# Reading a nanobody interface on a UPF0033 domain, one substitution at a time

The chemical problem here is a greasy surface with positive charge mixed into it. The target is a bacterial UPF0033 domain-containing protein, and the binder is a nanobody. The target site combines leucines, alanines and a proline with a tyrosine and two arginines, so a binder has to cover the hydrophobic part closely without leaving the polar groups poorly matched. The structures and the effects on binding described here are all computed from models, and no experiment has tested them.

Target sequence: METLDLRGLLCPLTWARTKYALSRLKPGADLLVLVDHRPAVPDIRRNAEETGNEVVSSRETDPGVWEMVLRKG

Starting nanobody: QVQLQESGGGLVQAGGSLRLSCAASGTLDNLLLMGWYRQAPGKERELVAGILGSGTIVYADSVKGRFTISRDNAKNTVYLQMNSLKPEDTAVYYCAVELLNPDNPFKPIEYWGQGTQVTVSS

Structure prediction before any mutation:
């Protein structure tokens, strides 16, 4: 599982980075995404689902830090 | 390779204005972001404003309405107009260029300027 660390970044740069990473993965592969910009979580979820990918999990691991697991469609 | 030259920093009283410029040499193929980060003493570097390769502009919440980023594509130059400056804007401002990396899609190719000091006195 590859890791994409986007802490310190803002929407929509966080999705731009995630989109490129997903485009380079094989179907069924998982991507771990770290963000600390609260609006990035629903933005990545919406865009990932709209582009045929799955949000496997999303959790706040520390105050203000989220780990999202995405699955390439 | 890309080299970045920042200019325009300095000392200003609160409420004042400064304009930063950053000129990039070289080719900006596969541009992800061109813009500014800042780092205050004892704090982590944070994105202030950027122009994405798509043309979309992003601002940190702390600067929205006060800072304006613009780009002159003919000169590969970005400008940050900083108005209504506050002491909390005091930092070293770094111009940055981030390119999509075909060899590592999880880590962009990054180029950084040497930084310019902005000090806002009360």
């Amino acid at each position: 599982m590859e890791t994409l660390d986007l802490r310190g970044l803002l929407c929509p740069l966080t999705w731009a980075r995630t989109k490129y990473a997903l485009s380079r993965l094989k179907p069924g592969a998982d991507l771990l995404v770290l963000v600390d910009h609260r609006p990035a979580v629903p933005d990545i979820r919406r865009n990932a689902e709209e582009t045929g990918n799955e949000v496997v999990s999303s959790r706040e691991t520390d105050p203000g830090v989220w780990e999202m697991v995405l699955r390439k469609g | 390779q890309v080299q970045l030259q920042e200019s325009g920093g300095g000392l200003v009283q609160a409420g004042g204005s400064l304009r930063l410029s950053c000129a990039a040499s070289g080719t900006l193929d596969n541009l992800l972001l061109m813009g500014w980060y800042r780092q205050a003493p004892g704090k982590e570097r944070e994105l202030v404003a950027g122009i994405l390769g798509s043309g979309t502009i992003v601002y940190a919440d702390s600067v929205k309405g006060r800072f304006t980023i613009s780009r002159d594509n003919a000169k590969n130059t970005v400008y940050l107009q900083m108005n209504s400056l506050k002491p909390e804007d005091t930092a070293v401002y770094y111009c940055a260029v981030e390119l999509l990396n075909p060899d590592n899609p999880f880590k962009p190719i990054e180029y950084w300027g040497q930084g310019t000091q902005v000090t806002v006195s009360s």

Residue numbers simply count along each chain, so the nanobody's do not follow an antibody numbering scheme.

On the target, helix residues L13, A16, R17, Y20, A21 and R24 form much of the site. Loop residues L9, L10, C11 and P12 lie on one side, and strand residues E2, L4 and L31 contribute elsewhere. In the starting model, the binder's CDR1 leucines L32 and L33 met L13, with L32 also touching R17. CDR2 covered L10, P12 and L13 through L52, T56 and V58. CDR3 reached Y20 and R24, and its F106 sat against E2, A21, L25 and L31.

Each trial below changed the best design so far, which was replaced only when a variant ranked higher.

## V58->F

Swapping CDR2 valine V58 for phenylalanine ranked far lower, so the starting design stayed. V58 had packed against target L10 and P12; F58 touched P12 and L13 instead, giving up L10. Elsewhere, T56 lost its contact with P12, and the backbone hydrogen bond from F106 to R17 disappeared. The larger ring was probably too bulky for the space valine had filled.

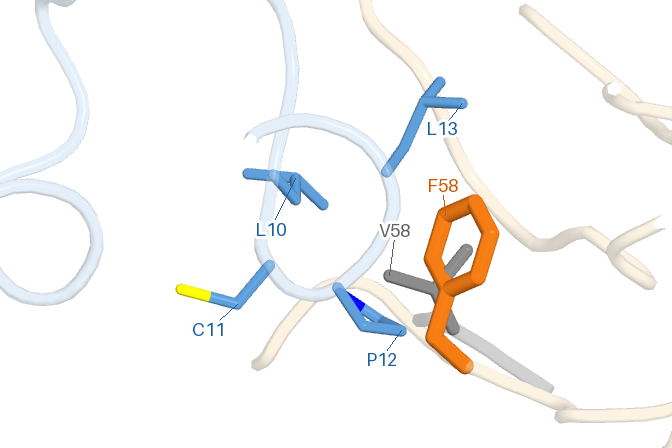
Close-up of V58->F with target residues L10, C11, P12 and L13; the old side chain is gray, the new one orange and the target blue. In every panel, a dashed line is a polar contact in that particular model; only those that persist from model to model count as bonds in the text.

## L100->V

With valine in place of CDR3 leucine L100, predicted binding was greatly reduced, and the best design so far was kept. L100 had rested against target Y20. The model of V100 was too uncertain to support a list of contacts, but valine is smaller and may have covered the tyrosine less well.

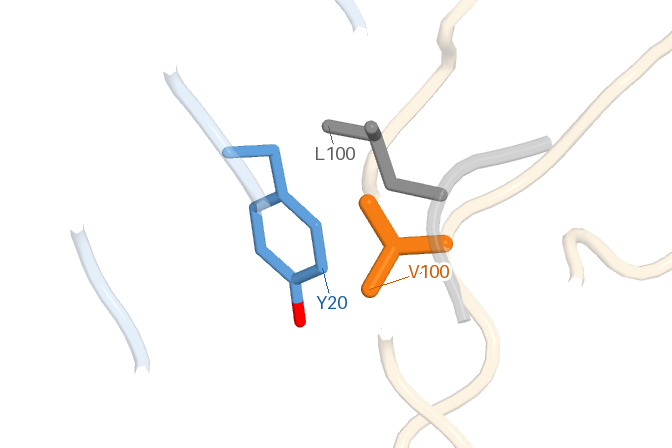
Close-up of L100->V beside target residue Y20.

## L32->Y

This CDR1 substitution was expected to hurt badly, and it was not carried forward. L32 had packed on target L13 and R17. No reliable placement emerged for Y32, so its new contacts are unknown. A plausible reason is that tyrosine brought extra bulk and a polar hydroxyl to a spot where a compact, greasy side chain had fitted.

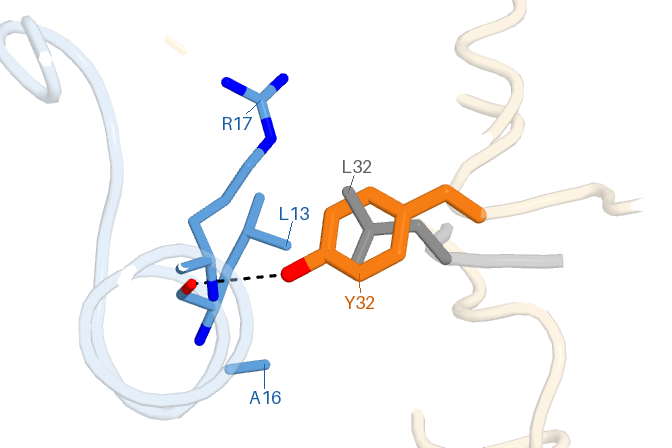
Close-up of L32->Y with target residues L13, A16 and R17.

## N101->M

Replacing CDR3 asparagine N101 with methionine ranked lower, and the best design so far was unchanged. N101 had made a hydrogen bond to target Y20 through its backbone, not its side chain. M101 lost that bond and made only marginal contact with Y20, while T56 lost its packing on P12. The longer, hydrophobic side chain may have disturbed the loop's backbone position.

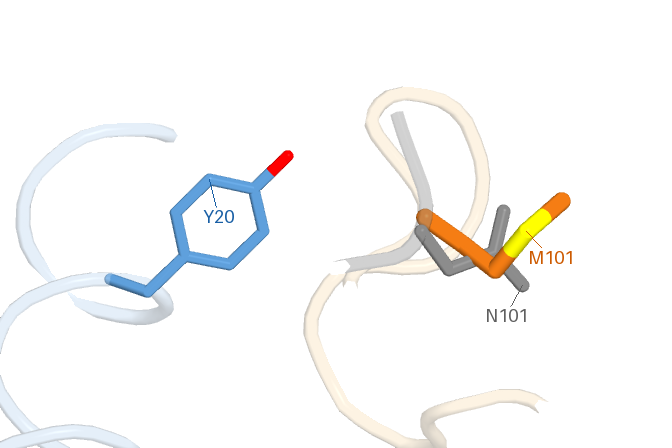
Close-up of N101->M with target residue Y20.

## E98->M

The modelled interface deteriorated sharply when CDR3 glutamate E98 became methionine, so this change was dropped. E98 had only grazed target L13, and the variant gave no dependable pose to compare. The substitution removed a negative charge, but the recorded contacts do not explain why that should cost so much.

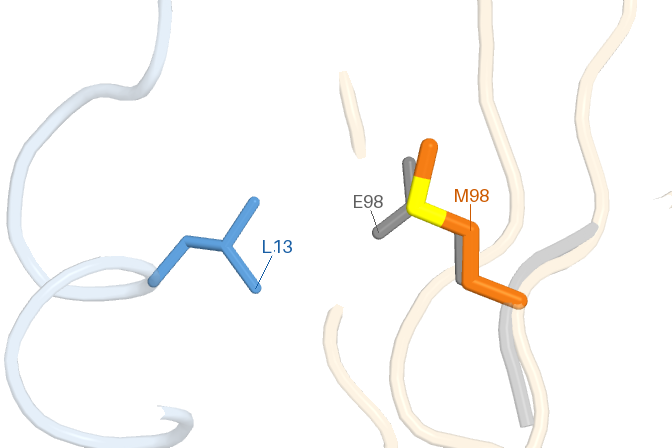
Close-up of E98->M, with the variant laid onto the earlier design's pose, beside target residue L13.

## F106->Y

Adding a hydroxyl to CDR3 phenylalanine F106 ranked far lower, leaving the best design so far in place. F106 had packed on target E2, A21, L25 and L31, and its backbone had bonded to R17. The position of Y106 could not be modelled with confidence. The added polar group may have been poorly suited to these largely hydrophobic surroundings.

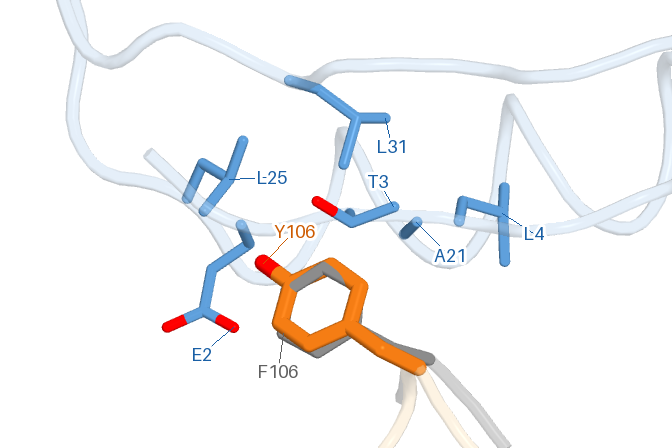
Close-up of F106->Y with target residues E2, T3, L4, A21, L25 and L31.

## L52->F

For CDR2 leucine L52, the change to phenylalanine greatly reduced predicted binding and was rejected. L52 had packed on target P12 and L13. The variant's pose was not trustworthy enough to show what replaced those contacts, though the larger aromatic ring may not have fitted where leucine had.

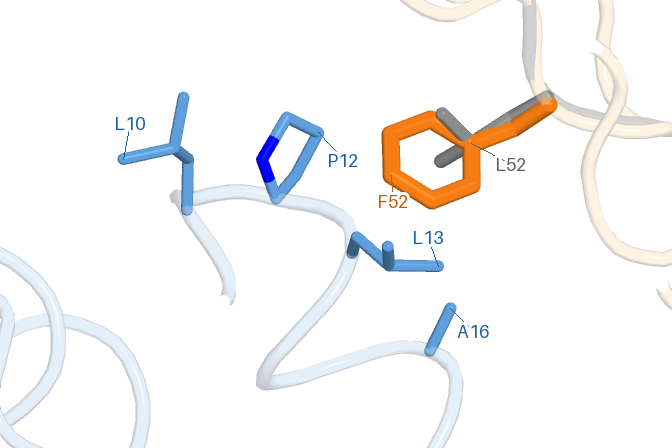
Close-up of L52->F, with the variant laid onto the earlier design's pose, near target residues L10, P12, L13 and A16.

## L100->I

Isoleucine at position 100 ranked lower, though the drop was smaller than with valine; L100 therefore remained. I100 still packed on target Y20, but neighboring N101 lost its backbone hydrogen bond to that same tyrosine. Isoleucine has the same number of atoms as leucine but a different shape, which may have been enough to unsettle the loop.

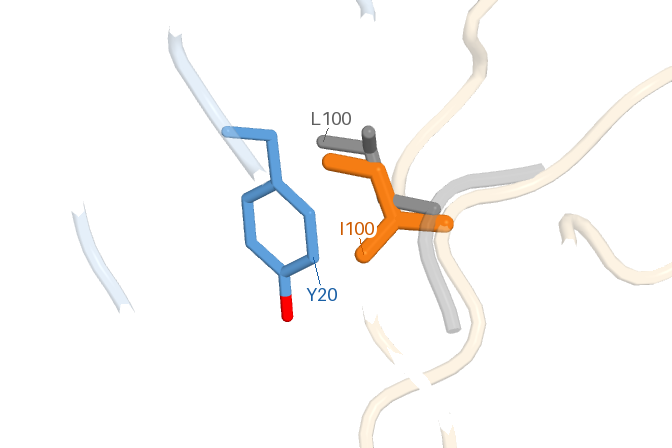
Close-up of L100->I beside target residue Y20.

## N101->E

Glutamate at position 101 was expected to hurt binding severely, so N101 stayed. The original backbone bond to target Y20 could not be confirmed in the variant, whose pose was unreliable. E101 introduced a negative charge, and that may have been unwelcome here, although the model gives no contact that would show why.

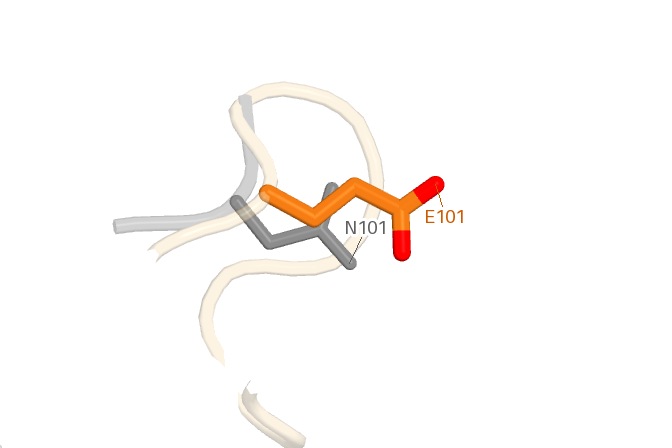
Close-up of N101->E, with no target residue close enough to be drawn.

## P108->E

Predicted binding was reduced when CDR3 proline P108 became glutamate, and the substitution was not kept. P108 had packed on target R17. E108 preserved that packing and added a salt bridge with R17, a sensible pairing of opposite charges. Yet L52 and T56 lost contact with P12, and N101 lost its backbone bond to Y20. The new charge pair probably did not make up for those losses.

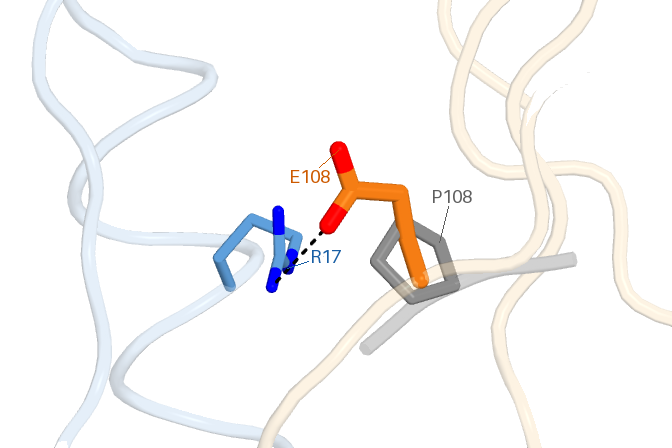
Close-up of P108->E with target residue R17.

## T56->R

Changing CDR2 threonine T56 to arginine improved predicted binding, and R56 was carried into the best design so far. Threonine had packed on target P12, and arginine did the same, with no new salt bridge or hydrogen bond recorded. Arginine's longer side chain may have covered the proline more fully, but the contact list alone does not account for the gain.

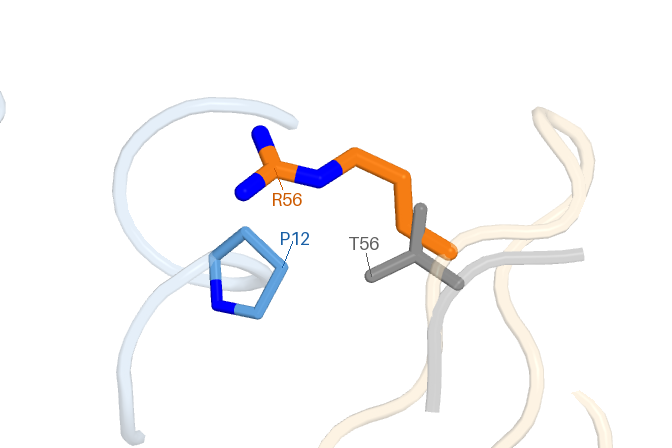
Close-up of T56->R with target residue P12.

## F106->L

Now tested alongside R56, leucine at position 106 ranked far lower, so F106 was retained. Phenylalanine had packed on target E2, A21, L25 and L31 while its backbone bonded to R17. No confident arrangement was found for L106. Leucine is hydrophobic too, but it lacks the flat aromatic ring, which may be what this site needs.

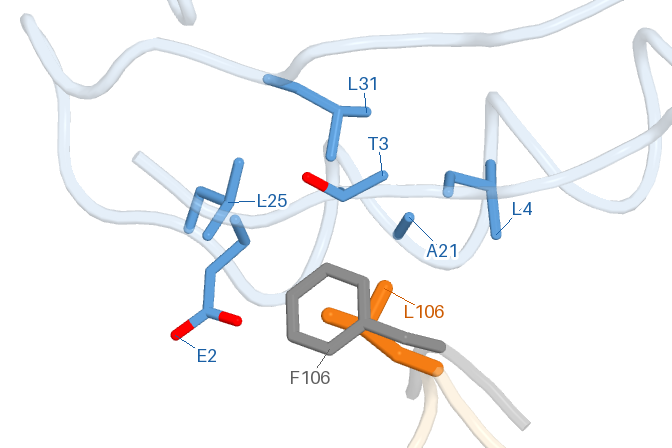
Close-up of F106->L, with the variant laid onto the earlier design's pose, near target residues E2, T3, L4, A21, L25 and L31.

## F106->Y with R56 in place

The modelled interface deteriorated greatly with this substitution, just as it had before R56 was introduced. The best design so far kept F106 and its contacts with target E2, A21, L25, L31 and R17. Y106 again lacked a dependable pose. Since tyrosine keeps the aromatic ring, its added hydroxyl remains the likeliest source of trouble.

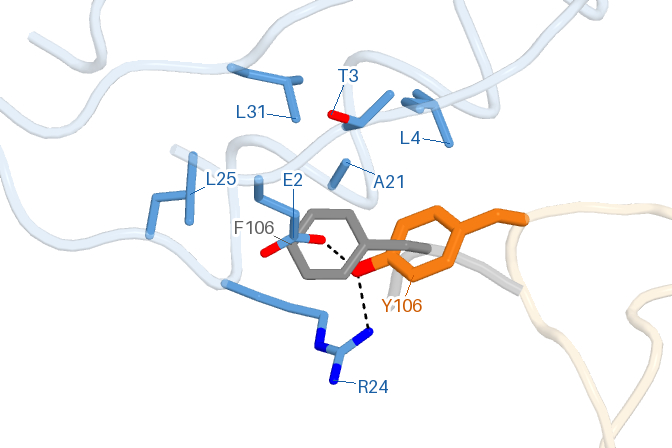
Close-up of F106->Y in the R56 background, with target residues E2, T3, L4, A21, R24, L25 and L31.

## L100->Y

Tyrosine at CDR3 position 100 ranked higher, and Y100 joined R56 in the best design so far. Both the old leucine and the new tyrosine packed on target Y20, while V58 in CDR2 gained contact with C11. An aromatic side chain probably suits the target tyrosine better than the aliphatic ones tried here.

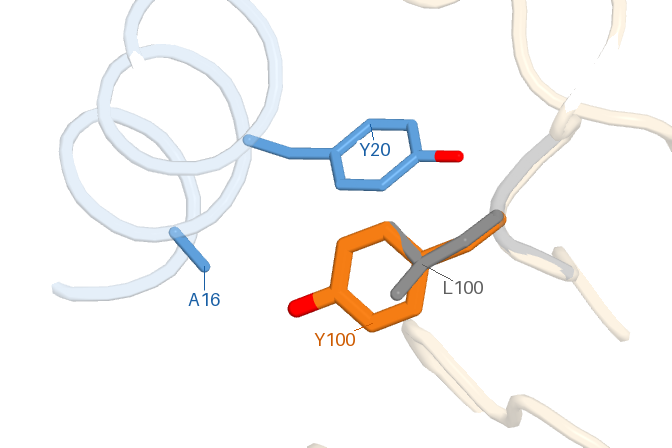
Close-up of L100->Y with target residues A16 and Y20.

## L52->F with R56 and Y100 in place

Predicted binding was again greatly reduced by phenylalanine at position 52, and L52 was kept. Leucine's packing on target P12 and L13 could not be compared with a reliable F52 pose. The two accepted substitutions had not made the larger ring acceptable, which fits the idea that space is limited here.

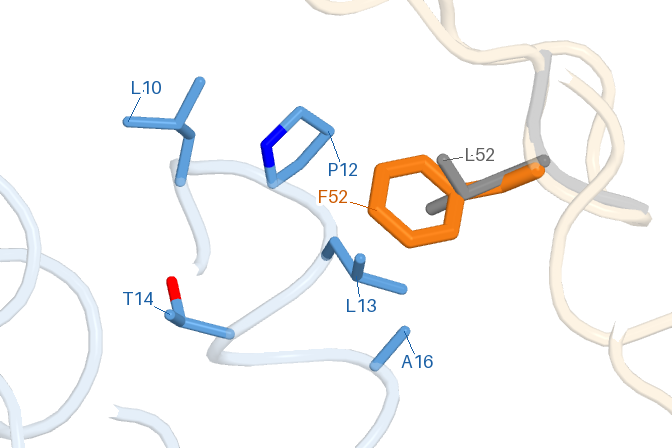
Close-up of L52->F in the R56 and Y100 background, with the variant laid onto the earlier design's pose, near target residues L10, P12, L13, T14 and A16.

## L33->N

Replacing CDR1 leucine L33 with asparagine ranked far lower, so the leucine stayed. L33 had packed on target L13. Asparagine is polar and would be a poor match for that leucine, a likely reason for the drop, although the variant's own contacts could not be placed confidently.

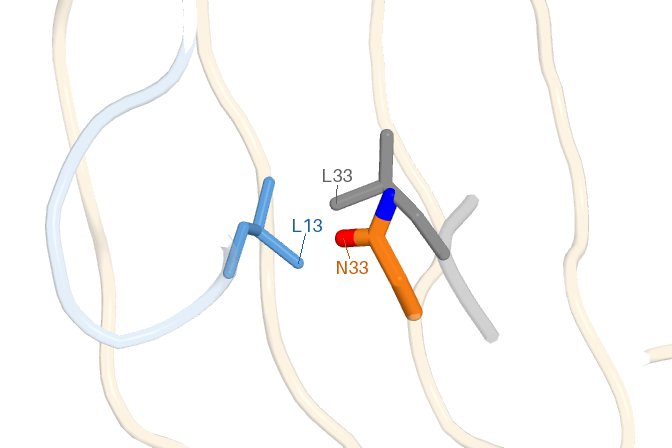
Close-up of L33->N beside target residue L13.

## V58->F with R56 and Y100 in place

Here too, phenylalanine was expected to hurt severely, and V58 remained. By this stage valine packed on target L10, C11 and P12. F58 had no trustworthy pose, so the loss cannot be traced to particular contacts, but excess size is a reasonable explanation in both backgrounds.

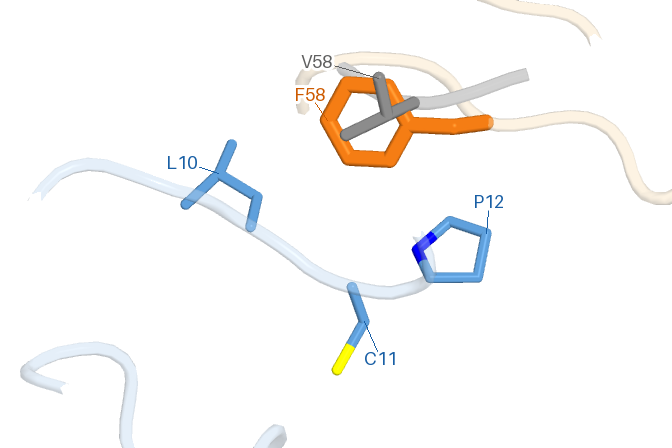
Close-up of V58->F in the R56 and Y100 background, with target residues L10, C11 and P12.

## The overall best design

The best design overall carries T56->R + L100->Y, and it ranked far higher than the start. Its modelled pose is confident, but whether it really binds is unknown.

Final nanobody: QVQLQESGGGLVQAGGSLRLSCAASGTLDNLLLMGWYRQAPGKERELVAGILGSGRIVYADSVKGRFTISRDNAKNTVYLQMNSLKPEDTAVYYCAVELYNPDNPFKPIEYWGQGTQVTVSS

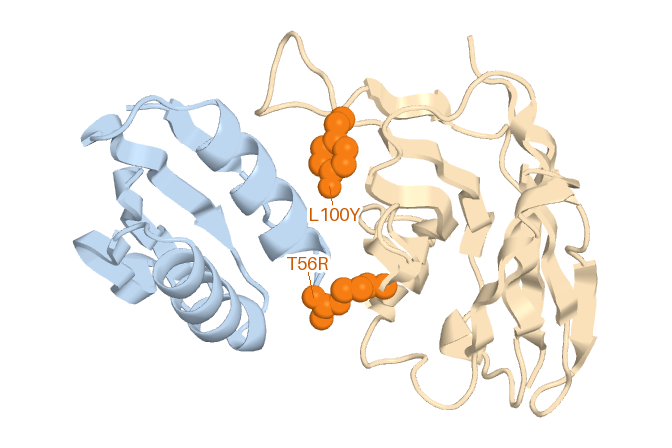
The whole final complex, with the target in pale blue, the binder in pale orange and the side chains that differ from the start as orange spheres.

## What this target wants from a binder

The predictions favor a compact hydrophobic surface from CDR1 and CDR2. Leucines at 32 and 33 suit target L13, leucine at 52 suits P12 and L13, and valine at 58 suits L10, C11 and P12. Phenylalanine was unfavorable at 52 and 58 in both backgrounds tried, so filling that area with larger rings looks unwise. Tyrosine at 32 and asparagine at 33 also fared badly, though each was tried only once.

In CDR3, the predictions favor tyrosine at 100 against target Y20, over leucine, isoleucine or valine. Position 106 favors phenylalanine: leucine lost the ring, tyrosine added a hydroxyl, and both ranked far lower. Asparagine at 101 is best kept, since its backbone bonds to Y20 and neither methionine nor glutamate was tolerated.

Charge needs more care. Arginine at 56 was favored beside P12, for reasons the contacts leave open. Glutamate at 108 paired with target R17 yet ranked lower, so a new salt bridge is not worth having if the surrounding packing suffers. Glutamate at 98 is also worth keeping, even though its role remains unexplained.